The target was a chemotaxis signal transduction protein from Pararhodospirillum, and the sequence used may cover just one of its domains.

Target sequence: MPRTNTMTPCADAPPTLEAILARRQGGPATPVIDVNEPTLKMVVFGLERDLFALPGEQVREILPGTPAFFLPGCPSGVEGVLTVRGDVEPVVCLRTVLRYPPPPAGLGSRLLLAQAAGLRAGLRVDRVTDVMDLPASALHPPPATTNESLRPWVRGVFLADAKPVTVLDAEGVFQCLQPTET

Starting binder, a helical miniprotein of 69 residues: DEHEEEEEEKKEKKKFKKFLKKFQQFREAQKELRKILEDDGFSPDEIEEELIEWFIQAWKEFMKILRRQ

Modelled complex:
Amino acid sequence: MPRTNTMTPCADAPPTLEAILARRQGGPATPVIDVNEPTLKMVVFGLERDLFALPGEQVREILPGTPAFFLPGCPSGVEGVLTVRGDVEPVVCLRTVLRYPPPPAGLGSRLLLAQAAGLRAGLRVDRVTDVMDLPASALHPPPATTNESLRPWVRGVFLADAKPVTVLDAEGVFQCLQPTET
Amino acid sequence: DEHEEEEEEKKEKKKFKKFLKKFQQFREAQKELRKILEDDGFSPDEIEEELIEWFIQAWKEFMKILRRQ
């Protein structure tokens, strides 16, 4: 039944019907062979040239990078507030939290409305690059070279297109920000 | 309660978590203000502006108390 000519460049061996059907379904691999591995939803985002992710269950929404209204006296990393569907939400600059330089003028941004451990805040990131399902076995423990100050916030690391993606935990982010001087 | 200070012996590194918890308390408290503004016929844009202003002012008062402690 293998079909032939057309949409894909054929090397010599046409794909099997099973491979074609698995691709068309689009979700986790669904062959008749048992692939019951649990998956982890990941929201992949960038800061400068680095890739990070949050577990999807910790992200309620992905929002436009709207400027926040300034809120005086906040801890370092807090930009201010904005409303999301009528709720006032704090906005946290993740570059500041992770000790990146400020963004260049005119760099766009996005907000991840993150929630964990009963806390909620919008996390400003440079960009959102993917929302994907990751096989649980693909998530590896943080490497020993992970920055010590970042390590409490890191759930693990995985590869996407041969690039490392550091998975953060929003609860850790909320609890481990540096204190502000008096 | 004079014996139990709200004085936090907590380390400065937990200040952000306290901020988020207090922020959420203010957010929960503003629900009554929203209802009042809706009942008074404010438009959605006016309500949003008033909620932001109320929140900023409530936060400023909280910061005054925290600094005095």

The site combined strand residues of the target, including Val81, Val88, Glu89 and Pro90, with a loop running through Leu71, Pro75 and Val78 and a stretch around Phe174. It was largely nonpolar, with charges at Glu89, Arg99 and Arg120.

However plausible they seem, all structures and binding effects here were computed, not measured. Each variant was compared with the parent, meaning the best design up to that point. The first parent was the starting binder, which could not be placed on the target with confidence.

Once arginine was put in place of Ile52, in the binder's second helix, the predicted interaction with the target was undermined. A branched hydrocarbon gave way to a long, charged side chain, but neither design docked convincingly, so no contact explained the loss.

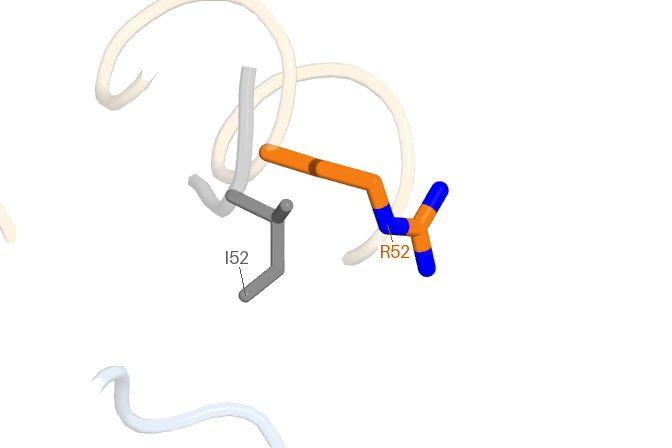
Arginine in place of Ile52, with the old binder overlaid on the new pose and no target residue near enough to draw; close-ups show the old side chain in gray, the new in orange and target residues in blue. Only one of the repeated predictions is pictured each time, with dashes for its possible hydrogen bonds; some don't hold up in repeat predictions, and the text doesn't count them.

For leucine in place of Phe23, in the first helix, predicted binding was about steady. Whereas the phenylalanine had no dependable placement, the leucine rested against the target's Pro90. That nonpolar pairing brought no clear gain, and the parent was kept.

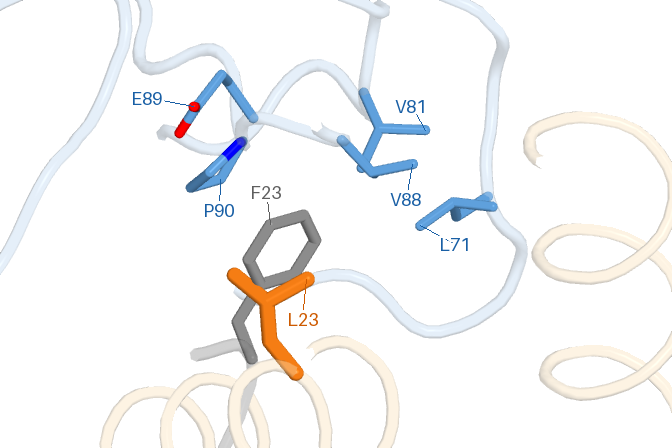
Leucine in place of Phe23, with target residues Leu71, Val81, Val88, Glu89 and Pro90.

Arginine in place of Gln24, also in the first helix, was roughly neutral for predicted binding. The binder's position was uncertain with or without the added charge.

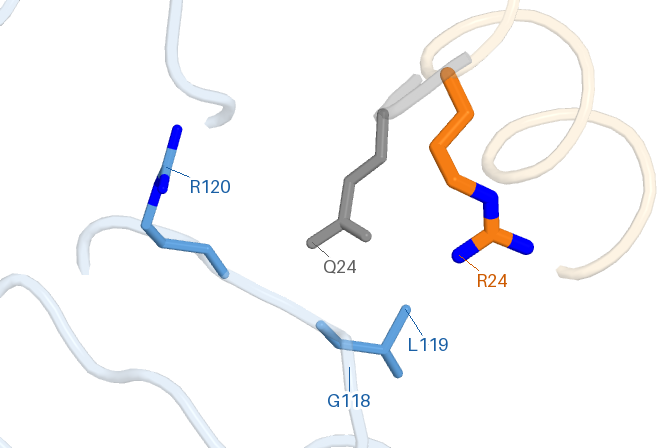
Arginine in place of Gln24, with the target's Gly118, Leu119 and Arg120.

Once methionine stood in place of Phe16, in the first helix, the modelled interaction remained much as in the parent. The docking stayed unresolved, though a long, flexible, nonpolar side chain could apparently stand in for the ring.

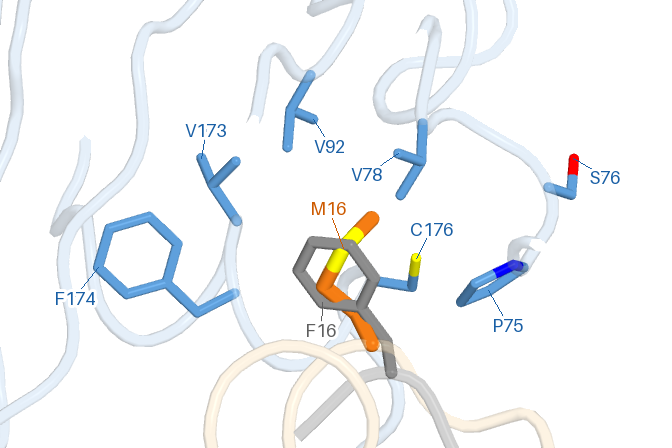
Methionine in place of Phe16, shown with target residues including Val78, Val92, Phe174 and Cys176.

For alanine in place of Ile52, predicted binding was lower. Again there were no reliable contacts to compare. Since both trimming and charging this side chain had hurt, the position seemed to need nonpolar bulk.

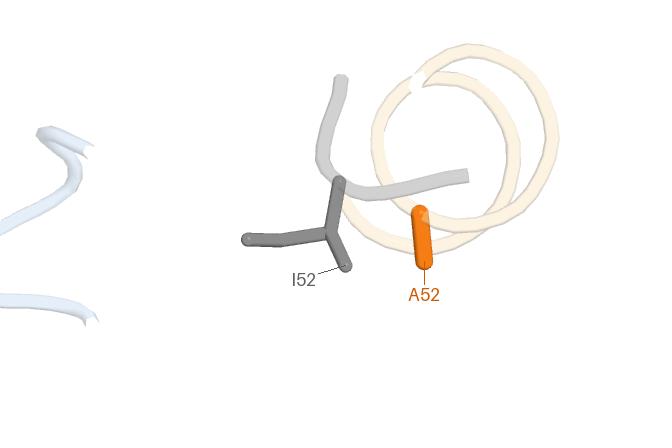
Alanine in place of Ile52, with the old binder overlaid on the new pose and no target residue within drawing range.

Valine in place of Phe16 was unfavorable for predicted binding. Neither design had a settled pose. Valine is shorter than the tolerated methionine and less suited to a helix, so reach or helix stability may have mattered.

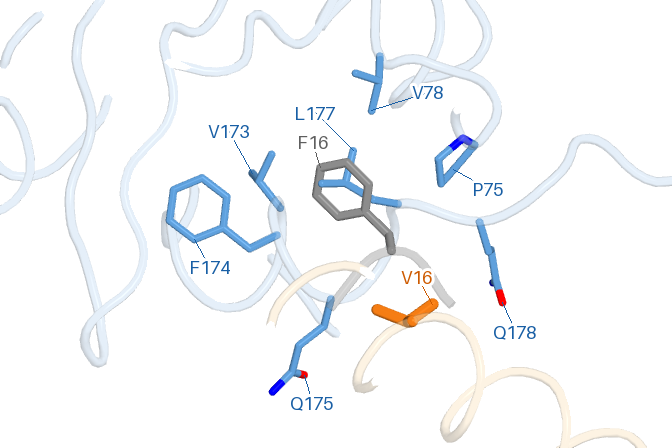
Valine in place of Phe16, with target residues including Pro75, Val78, Val173 and Phe174.

Once isoleucine was put in place of Phe19, one turn further along the first helix, the computed interaction was weakened. The placement remained uncertain, but nonpolar character alone was evidently not enough to replace the ring.

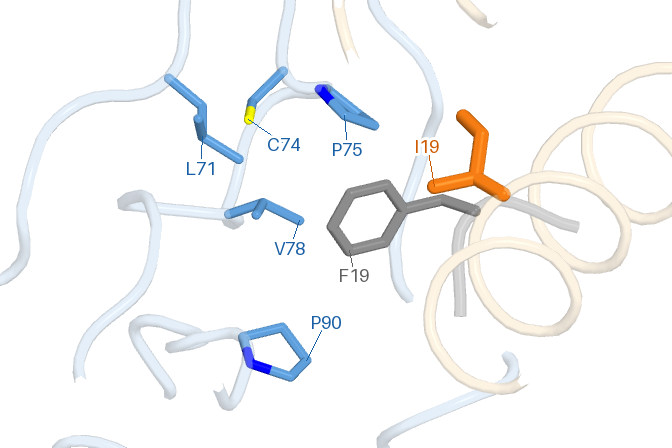
Isoleucine in place of Phe19, with the target's Leu71, Cys74, Pro75, Val78 and Pro90.

For histidine in place of Glu12, in the first helix, expected binding was essentially unchanged. Removing the negative charge did not settle the binder on the target, and the glutamate stayed.

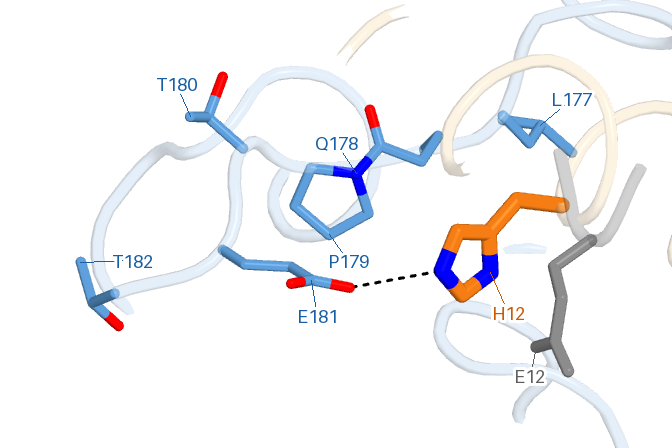
Histidine in place of Glu12, with target residues Leu177 through Thr182.

Glutamate in place of Phe19 was predicted to be unfavorable for binding. It exchanged a broad nonpolar face for a charge that is costly to bury, although no trustworthy pose was available to confirm that explanation.

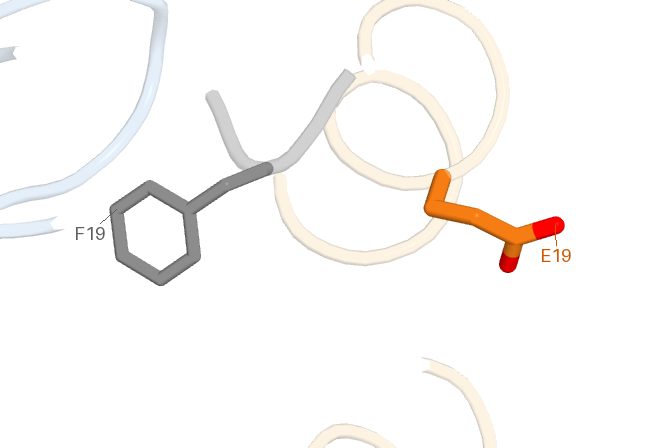
Glutamate in place of Phe19, with the old binder overlaid on the new pose and no target residue close enough to show.

Once asparagine was put in place of Phe23, the predicted interaction suffered. Unlike leucine, this small polar amide gave no dependable contact, suggesting that the position needed to stay nonpolar.

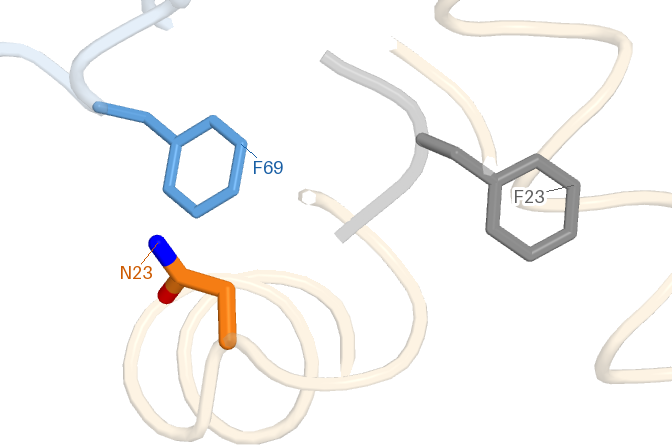
Asparagine in place of Phe23, with the old binder overlaid on the new pose and the target's Phe69 drawn.

For arginine in place of Phe19, modelled binding was lower, and the docking was still unresolved. An aliphatic side chain and charges of both signs had now all fared worse here, pointing to a preference for the large aromatic ring.

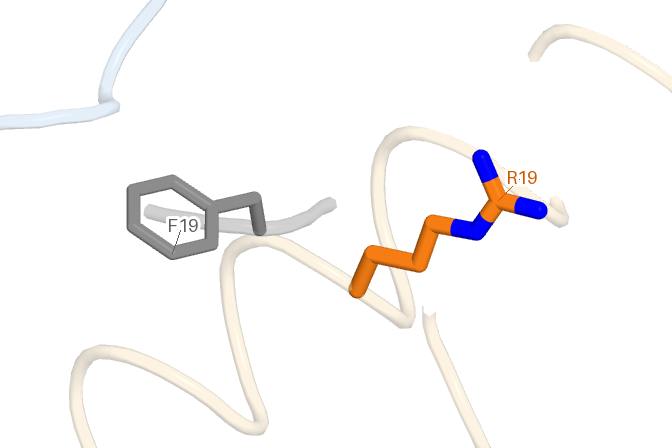
Arginine in place of Phe19, with the old binder overlaid on the new pose and no target residue nearby to draw.

Serine in place of Lys17, in the first helix, was about neutral for predicted binding. Losing the lysine's length and charge left the binder's position just as doubtful, and the starting design remained the parent.

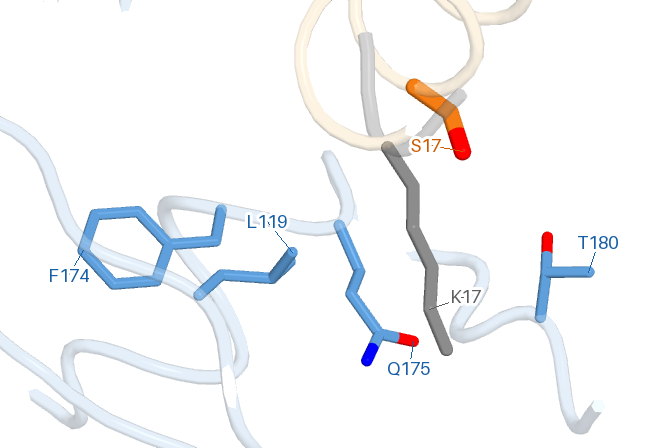
Serine in place of Lys17, with target residues Leu119, Phe174, Gln175 and Thr180.

Once leucine was put in place of Trp59, in the second helix, the predicted interaction was greatly strengthened. The binder now had a credible pose, in which Leu59 only grazed the target's Leu71 and Val81. Such light contact could hardly explain so large a gain. More probably, the bulky indole had kept the helices from seating on the target, and leucine relieved the obstruction while staying nonpolar. This variant became the parent.

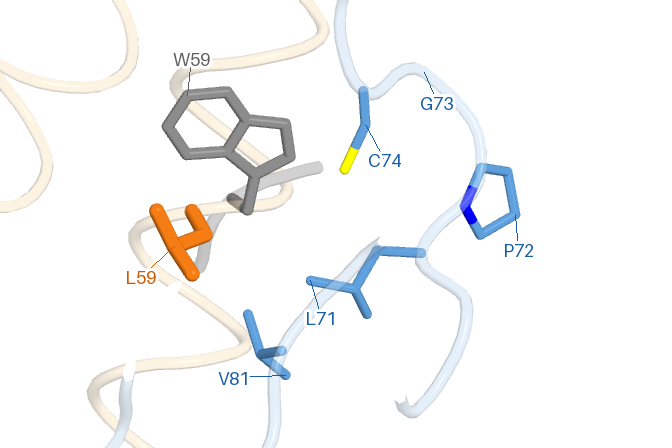
Leucine in place of Trp59, with the target's Leu71, Pro72, Gly73, Cys74 and Val81.

For valine in place of Phe23, predicted binding was higher. In the new parent, the phenylalanine had lain across the target's Val81, Val88, Glu89 and Pro90, whereas valine kept only Pro90. The second helix gained packing, however: the binder's Ile52 met the target's Gly86, Ile56 met Val88, and Leu59 settled firmly against Leu71. A smaller nonpolar residue seemingly let that helix close in. Leucine at position 23 had been neutral, but it was larger than valine and had been tried with Trp59 still present. Val23 was carried forward alongside Leu59.

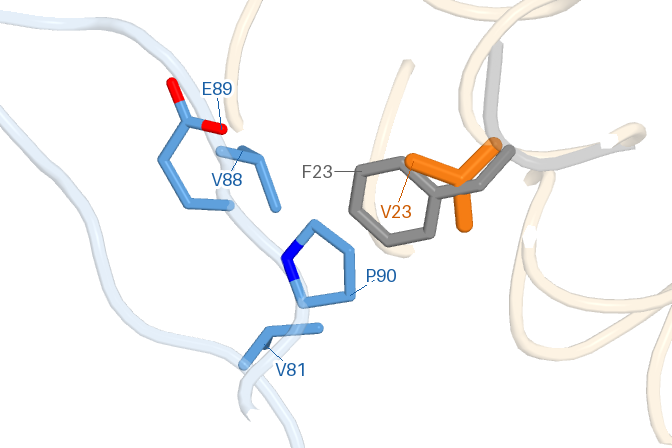
Valine in place of Phe23, with target residues Val81, Val88, Glu89 and Pro90.

Arginine in place of Lys31, in the first helix, was close to neutral for predicted binding. Neither positive side chain made lasting contact with the target. The binder's Ile52 lost its packing on the target's Gly86 at no clear cost, and the replacement was not adopted.

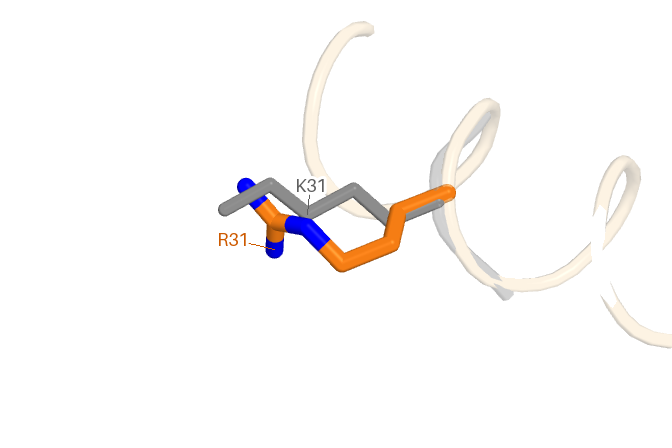
Arginine in place of Lys31, with no target residue close enough to be drawn.

Once arginine was put in place of Lys13, in the first helix, the computed interaction was largely preserved. The lysine had leaned on the target's Cys176 and Gln178, close to the like charge of Arg99. Arginine kept those contacts and also reached Pro179, but it presumably faced the same repulsion. Lys13 was retained.

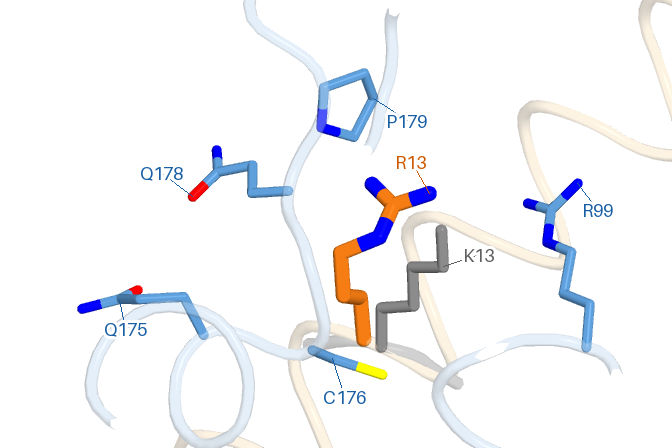
Arginine in place of Lys13, with the target's Arg99, Gln175, Cys176, Gln178 and Pro179.

For threonine in place of Arg67, near the end of the second helix, predicted binding held about steady. Arginine had just brushed the target's Gly73, and the shorter threonine sat more snugly against it, while the binder's Ile56 lost contact with the target's Val88. The two changes may have offset each other, and the parent stood.

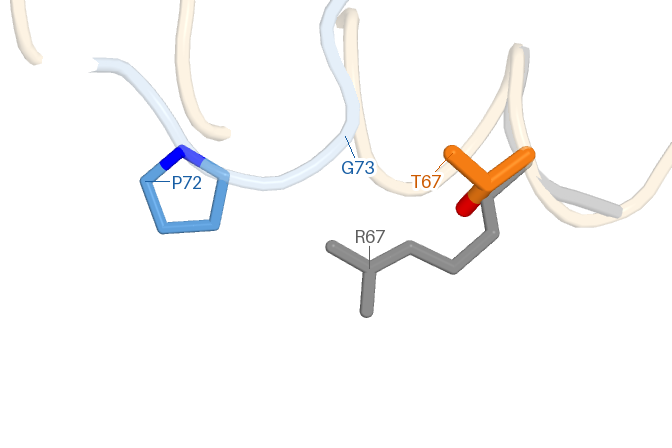
Threonine in place of Arg67, with target residues Pro72 and Gly73.

Leucine in place of Met63, in the second helix, was favorable for predicted binding. Methionine had touched the target's Leu71, Gly73 and Cys74, and leucine kept Leu71 and Cys74 while giving up Gly73. On the first helix, the binder's Glu12 gained packing on the target's Ser76, and Lys15 on Pro75. The more compact, less flexible side chain may have let both helices fit around this loop. The replacement was kept.

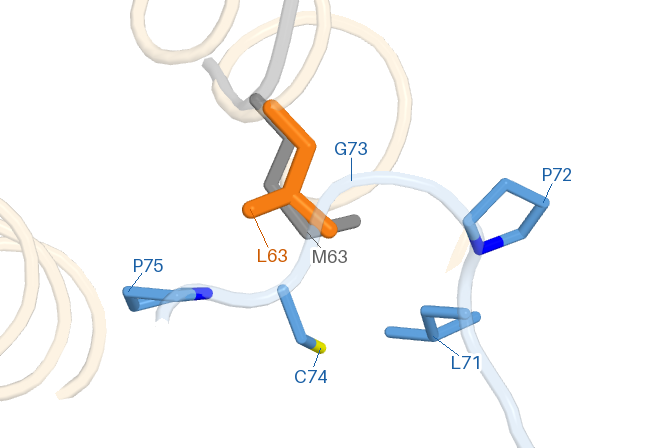
Leucine in place of Met63, with target residues Leu71 through Pro75.

The best design overall thus carried Val23, Leu59 and Leu63. It had a confidently modelled interface and was predicted to bind far better than the starting binder.

Final sequence: DEHEEEEEEKKEKKKFKKFLKKVQQFREAQKELRKILEDDGFSPDEIEEELIEWFIQALKEFLKILRRQ

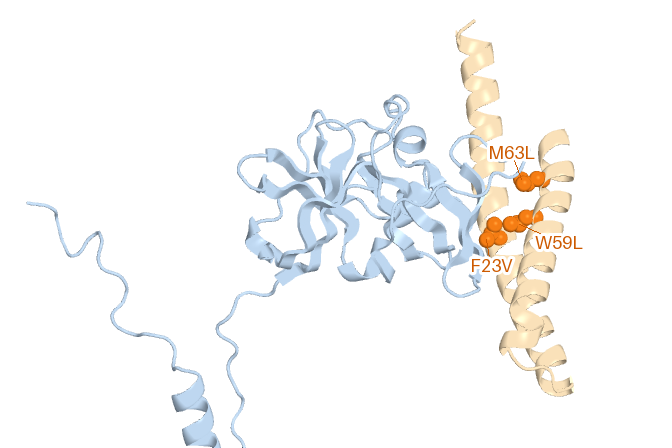
The whole final complex, with the target in pale blue, the binder in pale orange and the side chains that differ from the start as orange spheres.

The predictions favored a nonpolar face built from both helices, with large side chains anchoring the first. The binder's Phe16 covered the target's Gly77, Val78, Val92, Val97, Phe174 and Cys176, Phe19 lay on Pro75 and Val78, and Leu20 on Pro90 and Phe174. Position 16 tolerated methionine, whereas nothing tried at position 19 matched phenylalanine. On the second helix, Ile52 met the target's Thr83 and Gly86, Phe55 met Val88, and Leu66 met Pro75. Compact aliphatic residues were preferred at position 23, against the target's Pro90, and at positions 59 and 63, against Leu71.

Polar contacts bordered this face in the model. The binder's Glu9 formed a salt bridge with the target's Arg99, and Glu12 hydrogen-bonded to the backbone of Ser76. The binder's Arg27 paired with the target's Glu89 and bonded to the backbone of Val88, despite the nearby like charge of Arg120. Glu9 and Arg27 were never varied, and the replacements tried at positions 12, 13, 17, 24, 31 and 67 made little difference.

The predictions argued against valine at position 16, isoleucine or a charge at 19, asparagine at 23, and alanine or arginine at 52. Above all, they favored avoiding excess bulk at positions 59 and 23, where smaller nonpolar side chains appeared to let the rest of the binder reach the target.